Engineer: Which surface does this nanobody have to cover? The target is a helix-turn-helix domain-containing protein from Bacillus thuringiensis.

Target sequence: MNIYEKSHKLSDSEFKRLIGVQRDTFEEMLQILRKAYAYIHQSRGRKSKLLIEEMLFVTLKYLRQYPTMKELAFEYNVAESTIHRTITWVEDILIRSRKFTLPSRKALVQSNSSIEYV

Starting nanobody: EVQLVESGGGLVRAGGSLRLSCAASLRDPSRPIFTMGWFRQDPGKEREFVAAINMIDGDTSYPDSVKGRFTISKDNARNAVYLQMNNLKPEDTAVYYCAVSWNYSTKPEEYAYWGQGTQVTVSS

Folding the sequences together gives this model.
């Protein structure tokens, strides 16, 4: 069972504490990523090795906990380069949408606190 | 880099209609265009926002001067947008420019690539 399927059993409060964003915000991010992916891959490119929801979870986990790329690659059974490209792509789409503010790396390095999103 | 080709301009009587087309060619297809838009300009004036569409989710924006008369639509397979202009007025006479932004925006300073423009002339 993937992490997204498990997340449906959480209350909204538990979801925010685990994932670092409100469930509604996560779902909005996910819908934007799905639409962007569909646009890019209409007639071009290869399907990702990760599900779109997995790509988002990987990115939010990275931004909140800063696991190594190798740890994420092992967890999701993909190459480290796939993890790097995934995080880069997800951040790019979310930043360019102008609907979200992602945390700065400086704030994450200085604190073990939960990431705050707008 | 993005190159833009506009078409569909011309001369039309007041009350008539025109349909403008713009196709974008992308150097890097892995990074999607977020906004395609139309602007228009009279000589000596700043470019005026006419219409924009979010290429990802399809949301559209129009100024009050054209709302209800102009409709922007997209074709993601062709990276193209169309501007249907109905009930045209002489004050709609201008050069119309297609433009691309990497972010969702209606502000001309946030558009990175511009077409050469197509003349629209509305006579009484």
């Amino acid at each position: 069972m993937n992490i997204y399927e498990k997340s449906h059993k959480l209350s909204d409060s538990e979801f925010k504490r685990l994932i670092g964003v409100q469930r509604d915000t996560f779902e909005e991010m996910l819908q934007i990523l799905r639409k962007a992916y569909a646009y890019i891959h209409q007639s071009r490119g290869r399907k990702s090795k990760l599900l779109i929801e997995e790509m988002l979870f990987v990115t939010l986990k990275y931004l909140r906990q800063y696991p190594t790329m190798k740890e994420l690659a092992f967890e999701y059974n993909v190459a480290e380069s796939t993890i790097h490209r995934t995080i880069t792509w997800v951040e790019d789409i979310l930043i360019r949408s102008r609907k979200f503010t992602l945390p700065s790396r400086k704030a994450l390095v200085q604190s073990n606190s939960s990431i705050e999103y707008v | 880099e993005v190159q833009l080709v506009e078409s569909g301009g011309g001369l039309v009587r007041a009350g008539g209609s025109l349909r403008l087309s713009c196709a974008a060619s992308l150097r890097d297809p892995s990074r999607p265009i977020f906004t395609m838009g139309w602007f228009r300009q009279d000589p000596g004036k700043e470019r005026e926002f006419v219409a924009a569409i979010n290429m990802i989710d399809g949301d559209t924006s129009y100024p009050d001067s054209v709302k209800g008369r102009f409709t922007i639509s997209k074709d993601n397979a062709r990276n193209a947008v169309y501007l249907q202009m109905n009930n045209l007025k002489p004050e709609d006479t201008a050069v119309y420019y297609c433009a691309v932004s990497w972010n969702y925006s209606t502000k001309p300073e946030e558009y990175a690539y511009w077409g050469q423009g197509t003349q629209v002339t509305v006579s009484s």

Analyst: The patch includes target I32, K35, A36, Y39, I40, I93, R96 and S97 in helices, and Q42, R98, K99 and I115 in loops, so it mixes hydrophobic side chains with positive charges. The starting nanobody has no reliable pose on the target. All structures and binding effects here are model predictions, and experiments might show otherwise. Numbering runs sequentially along each chain, without an antibody scheme.

Engineer: Call the best design so far the template, beginning with that sequence. What does P32D+F34I do in the binder's CDR1?

Analyst: Predicted affinity falls. Neither design has a dependable pose, so contacts cannot explain the result, and the added charge cannot be separated from the lost aromatic ring. The template stays.

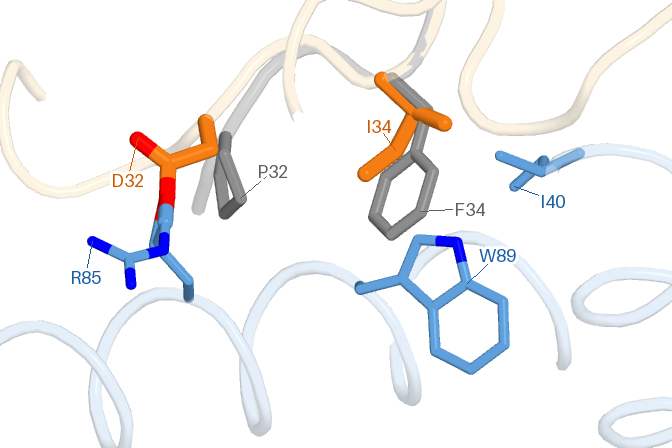
P32D+F34I near target I40, R85 and W89, with the old binder laid onto the new pose, old side chains in gray, new ones in orange and target residues in blue. These views use one predicted model apiece and draw its polar contacts as dashes; the text counts only contacts that most of the models share.

Engineer: What about R31N, in the same loop?

Analyst: This mutant underperforms in silico and is dropped. A long, positive side chain becomes a short, neutral amide, but with the binder's placement still uncertain, the reason is unclear.

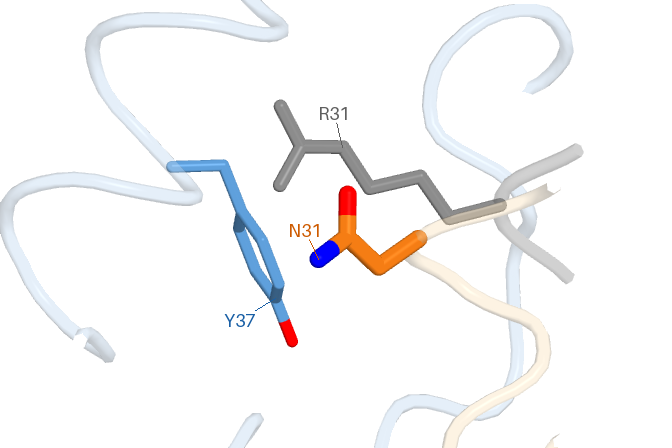
R31N near target Y37, with the old binder laid onto the new pose.

Engineer: How does N103I+Y104W fare in CDR3?

Analyst: The pair is predicted to improve binding and becomes the template. A defined pose now appears, with binder I103 resting against target R96. Binder W104 makes a backbone-to-backbone hydrogen bond with R96 and a backbone hydrogen bond to target R98. Both swaps add nonpolar surface, which may suit the hydrocarbon stems of the arginines, though this mutant cannot divide the credit.

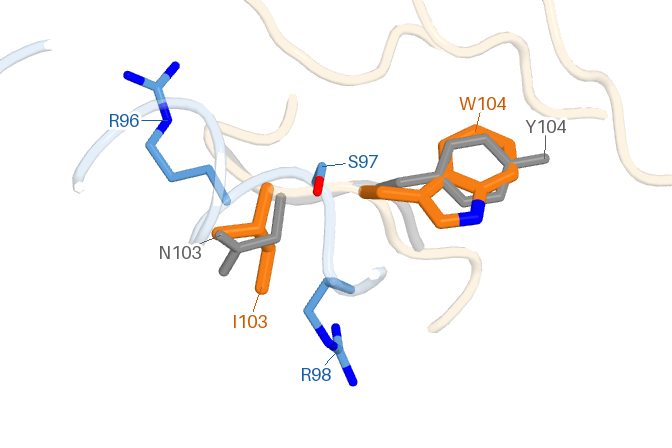
N103I+Y104W beside target R96, S97 and R98.

Engineer: And P32F, back in CDR1?

Analyst: Predicted affinity rises, so F32 joins the template. The proline lies against target Y39, I40 and I93, with a backbone hydrogen bond to R96. Phenylalanine keeps all that and also presses against R96, suggesting that its ring fills this largely hydrophobic spot more fully.

Elsewhere, binder I33 gains a backbone hydrogen bond to target Y39, binder W104 settles against target S97 and R98, and binder R31 no longer sits near the like charge of target R96. These changes appear to outweigh the lost contacts of binder F34 with target I93 and binder M55 with target Y39.

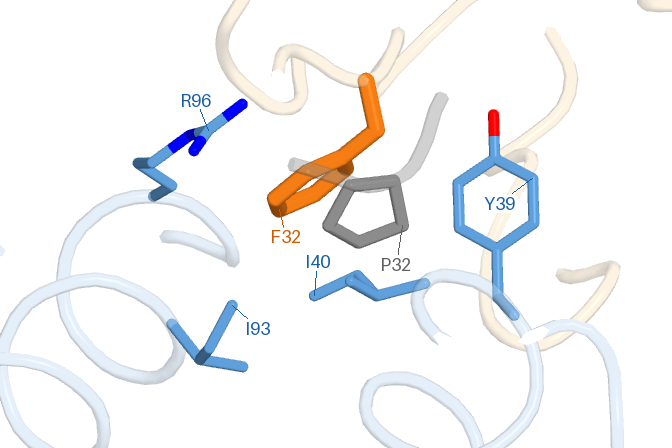
P32F among target Y39, I40, I93 and R96.

Engineer: F34Y adds a hydroxyl in that loop. What happens?

Analyst: The mutant is far less likely to bind, by the model, and F34 stays. Either ring contacts target R96 and S97, and tyrosine adds hydrogen bonds to the backbone of target I93 and S97. Binder M55 regains target Y39, but binder W104 loses its packing with S97 and R98. Accommodating the hydroxyl may disturb CDR3, and stripping water from it may cost more than the new bonds repay.

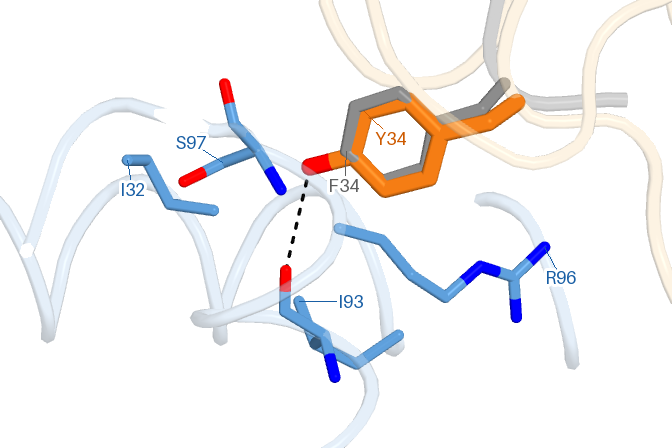
F34Y with target I32, I93, R96 and S97.

Engineer: What does D57W do in CDR2?

Analyst: It is predicted to impair binding severely and is discarded. Binder D57 forms a salt bridge with target K99, whereas the tryptophan mutant has no reliable pose. Lost charge, added bulk or both could be responsible.

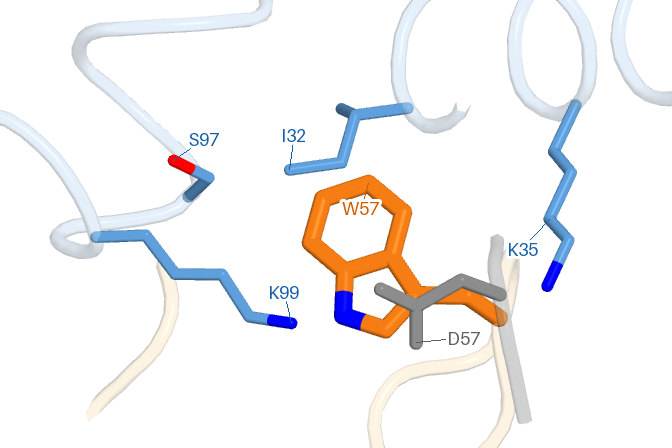
D57W with target I32, K35, S97 and K99.

Engineer: And S105W in CDR3?

Analyst: Predicted affinity falls, so serine remains. It only grazes target R98, while tryptophan lies against it. However, R98 loses its salt bridge with binder E110 and its backbone hydrogen bond with binder W104. The large ring seems to displace interactions worth more than its own.

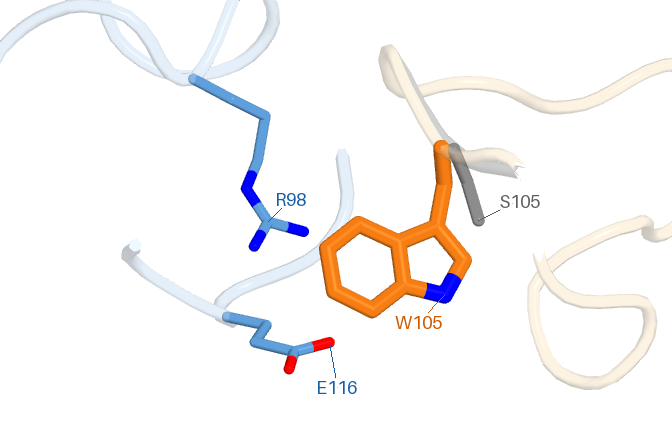
S105W near target R98 and E116, with the old binder laid onto the new pose.

Engineer: How about E110A, further along CDR3?

Analyst: That swap underperforms badly in silico, leaving the template unchanged. Glutamate's salt bridge with target R98 disappears, and alanine makes no lasting contact. Binder W104 also loses its packing with target S97 and its hydrogen bond to R98, so the charge pair may help organize this part of the interface.

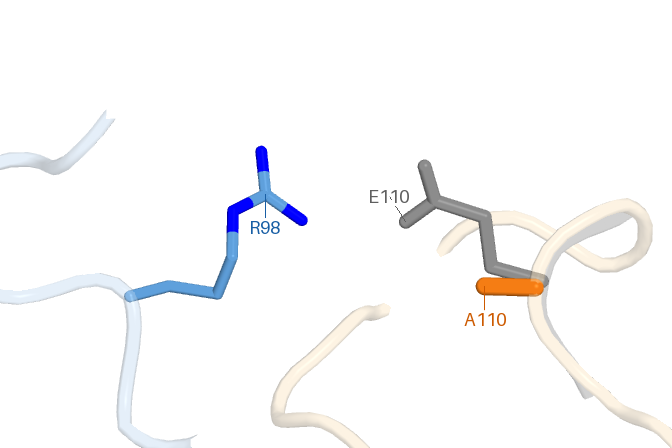
E110A beside target R98.

Engineer: What if D57K reverses a charge in CDR2?

Analyst: Predicted affinity falls steeply, and D57 is kept. The salt bridge gives way to an unresolved pose, plausibly because lysine would face the positive target K99. Together with D57W, this points to a preference for a small acidic residue.

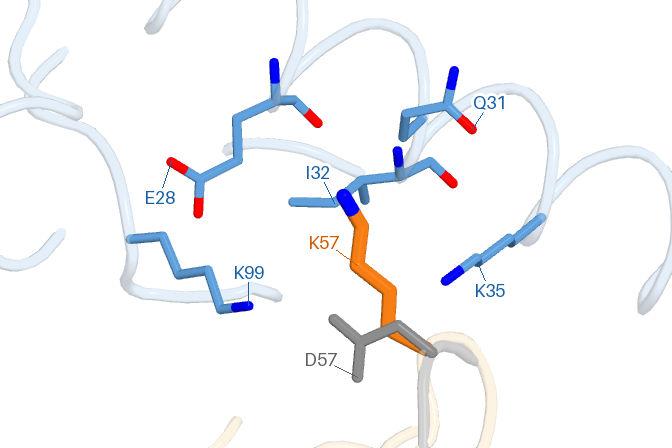
D57K laid onto the earlier design's pose, near target E28, Q31, I32, K35 and K99.

Engineer: What comes of F34R in CDR1?

Analyst: By the model, this mutant is much less likely to bind, so it is set aside. Phenylalanine sits against target R96 and S97, but with arginine no trustworthy pose emerges. Repulsion from R96 may contribute, although the tyrosine result suggests a broader intolerance of longer, more polar side chains here.

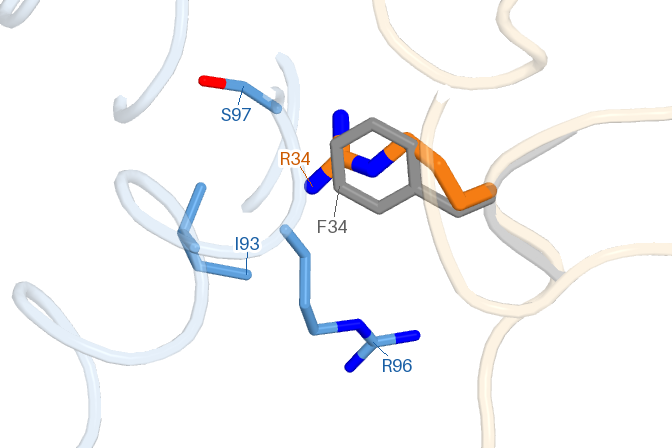
F34R laid onto the earlier design's pose, near target I93, R96 and S97.

Engineer: And F32R+I56K, across CDR1 and CDR2?

Analyst: Together they are predicted to impair binding greatly, and neither is kept. In the template, binder F32 covers target Y39, I40, I93 and R96, while binder I56 meets target K35, A36 and Y39. The mutant has no settled pose. Positive charges probably suit neither the hydrophobic surface nor its basic neighbors, but the blame cannot be assigned to either swap.

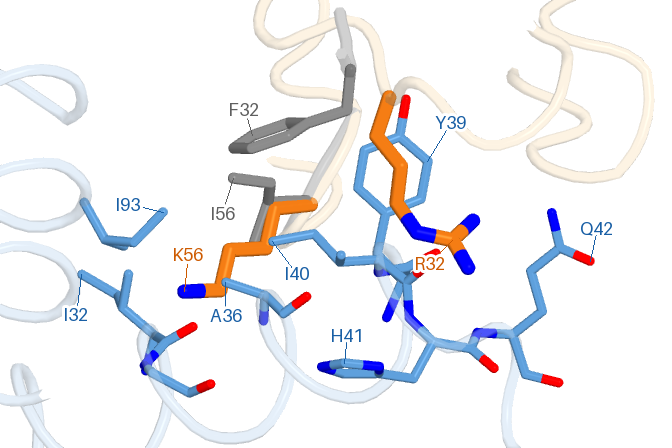
F32R+I56K laid onto the earlier design's pose, with target residues including A36, Y39, I40 and I93.

Engineer: W104Y restores the original CDR3 residue. How does it compare?

Analyst: It underperforms the template in silico, so W104 stays. Tyrosine preserves the backbone hydrogen bonds with target R96 and R98 but loses the packing against S97 and R98, while binder M55 regains target Y39. This isolates a benefit of tryptophan, probably from its broader ring.

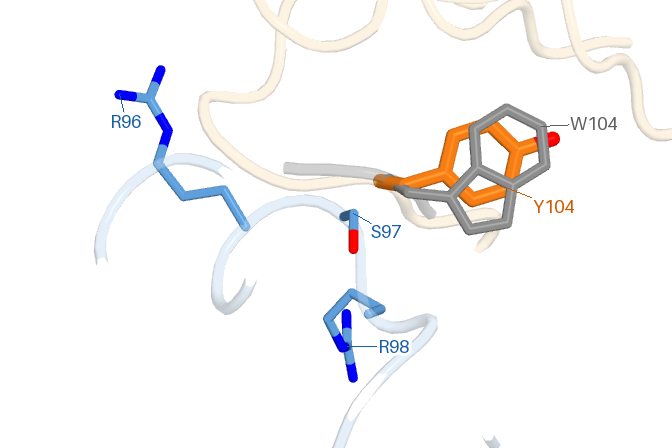
W104Y beside target R96, S97 and R98.

Engineer: What does I56A do in CDR2?

Analyst: Predicted affinity falls sharply, and the template holds. Isoleucine leans on target K35, A36 and Y39, whereas the alanine mutant cannot be placed with confidence. A lone methyl group is probably too small to cover that helix face.

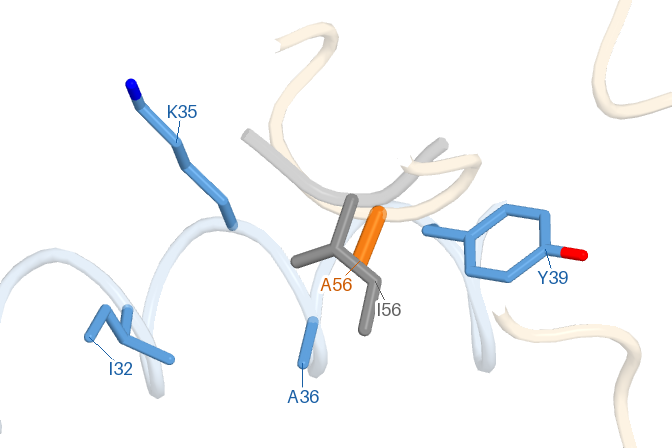
I56A with target I32, K35, A36 and Y39.

Engineer: And I56V?

Analyst: This swap is predicted to improve binding and enters the template. Valine still reaches target K35, A36 and Y39, and binder M55 returns to Y39. A slightly smaller branched side chain may preserve coverage while letting the loop fit more comfortably. The M55 contact is not a full explanation, since it also appears with F34Y and W104Y.

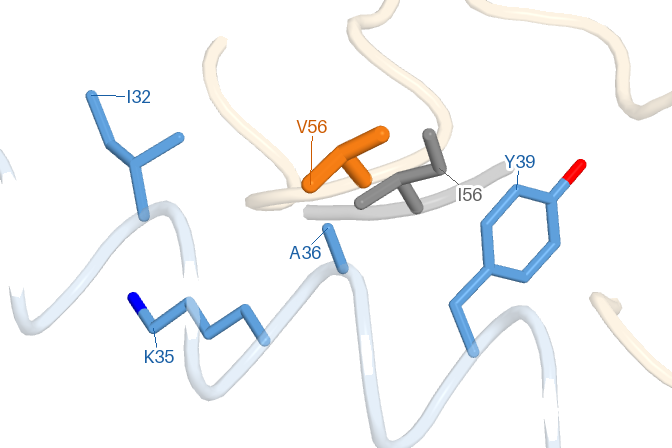
I56V with target I32, K35, A36 and Y39.

Engineer: What about I33V+I103V, in CDR1 and CDR3?

Analyst: Predicted affinity is about the same, so the template keeps both isoleucines. Binder V103 contacts target R96 and R98 just as I103 does. Binder V33 loses the backbone hydrogen bond to target Y39 and only brushes Y39 and R96. The trimming appears tolerated, though opposing effects could cancel.

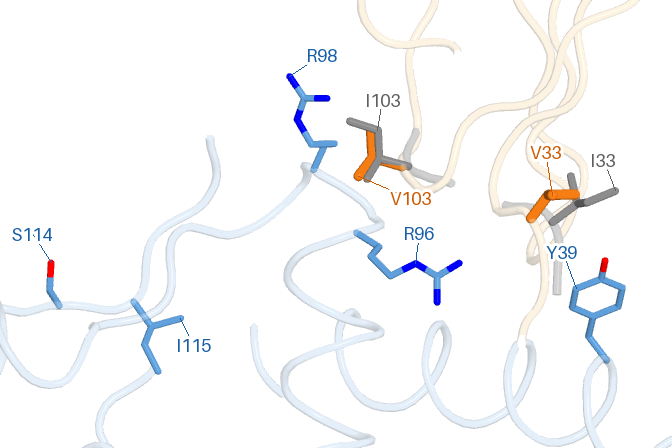
I33V+I103V with target Y39, R96, R98, S114 and I115.

Engineer: Which design comes out best overall?

Analyst: The one carrying P32F+I56V+N103I+Y104W. It far outperforms the starting nanobody in silico, with moderate confidence in its predicted interface.

Final sequence: EVQLVESGGGLVRAGGSLRLSCAASLRDPSRFIFTMGWFRQDPGKEREFVAAINMVDGDTSYPDSVKGRFTISKDNARNAVYLQMNNLKPEDTAVYYCAVSWIWSTKPEEYAYWGQGTQVTVSS

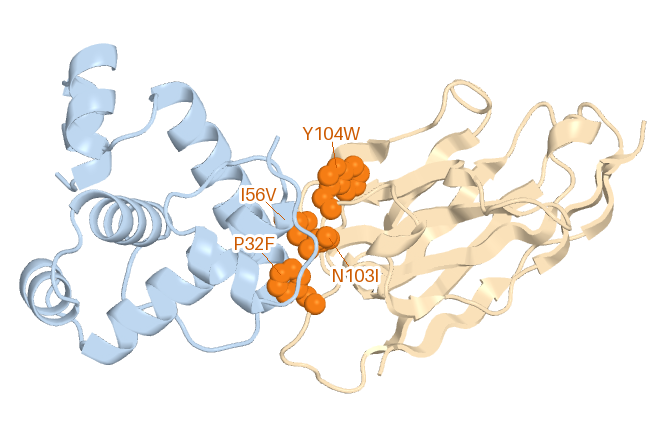
The whole final complex, with the target in pale blue, the binder in pale orange and side chains that differ from the start as orange spheres.

Engineer: So what does this target want from a binder?

Analyst: The predictions favor well-fitted hydrophobic side chains supported by acidic ones. On the binder, that means phenylalanine at 32 over target Y39, I40 and I93, phenylalanine at 34 against target R96 and S97, and a compact branched residue at 56, preferably valine, against target K35, A36 and Y39. Binder M55 and framework N76 also touch Y39, though neither is varied.

In CDR3, they favor tryptophan at 104 along target S97 and R98, with isoleucine or apparently valine at 103, while binder W102 and W104 make backbone hydrogen bonds to target R96. Binder D57 and E110 supply the negative partners for target K99 and R98, respectively.

They argue against removing those acids, putting positive charge on the hydrophobic patch, adding polarity at binder position 34, shrinking 56 to alanine or crowding 105 with a large ring. An added contact can accompany lower predicted affinity when neighboring contacts are lost, so each swap needs judging across the whole interface.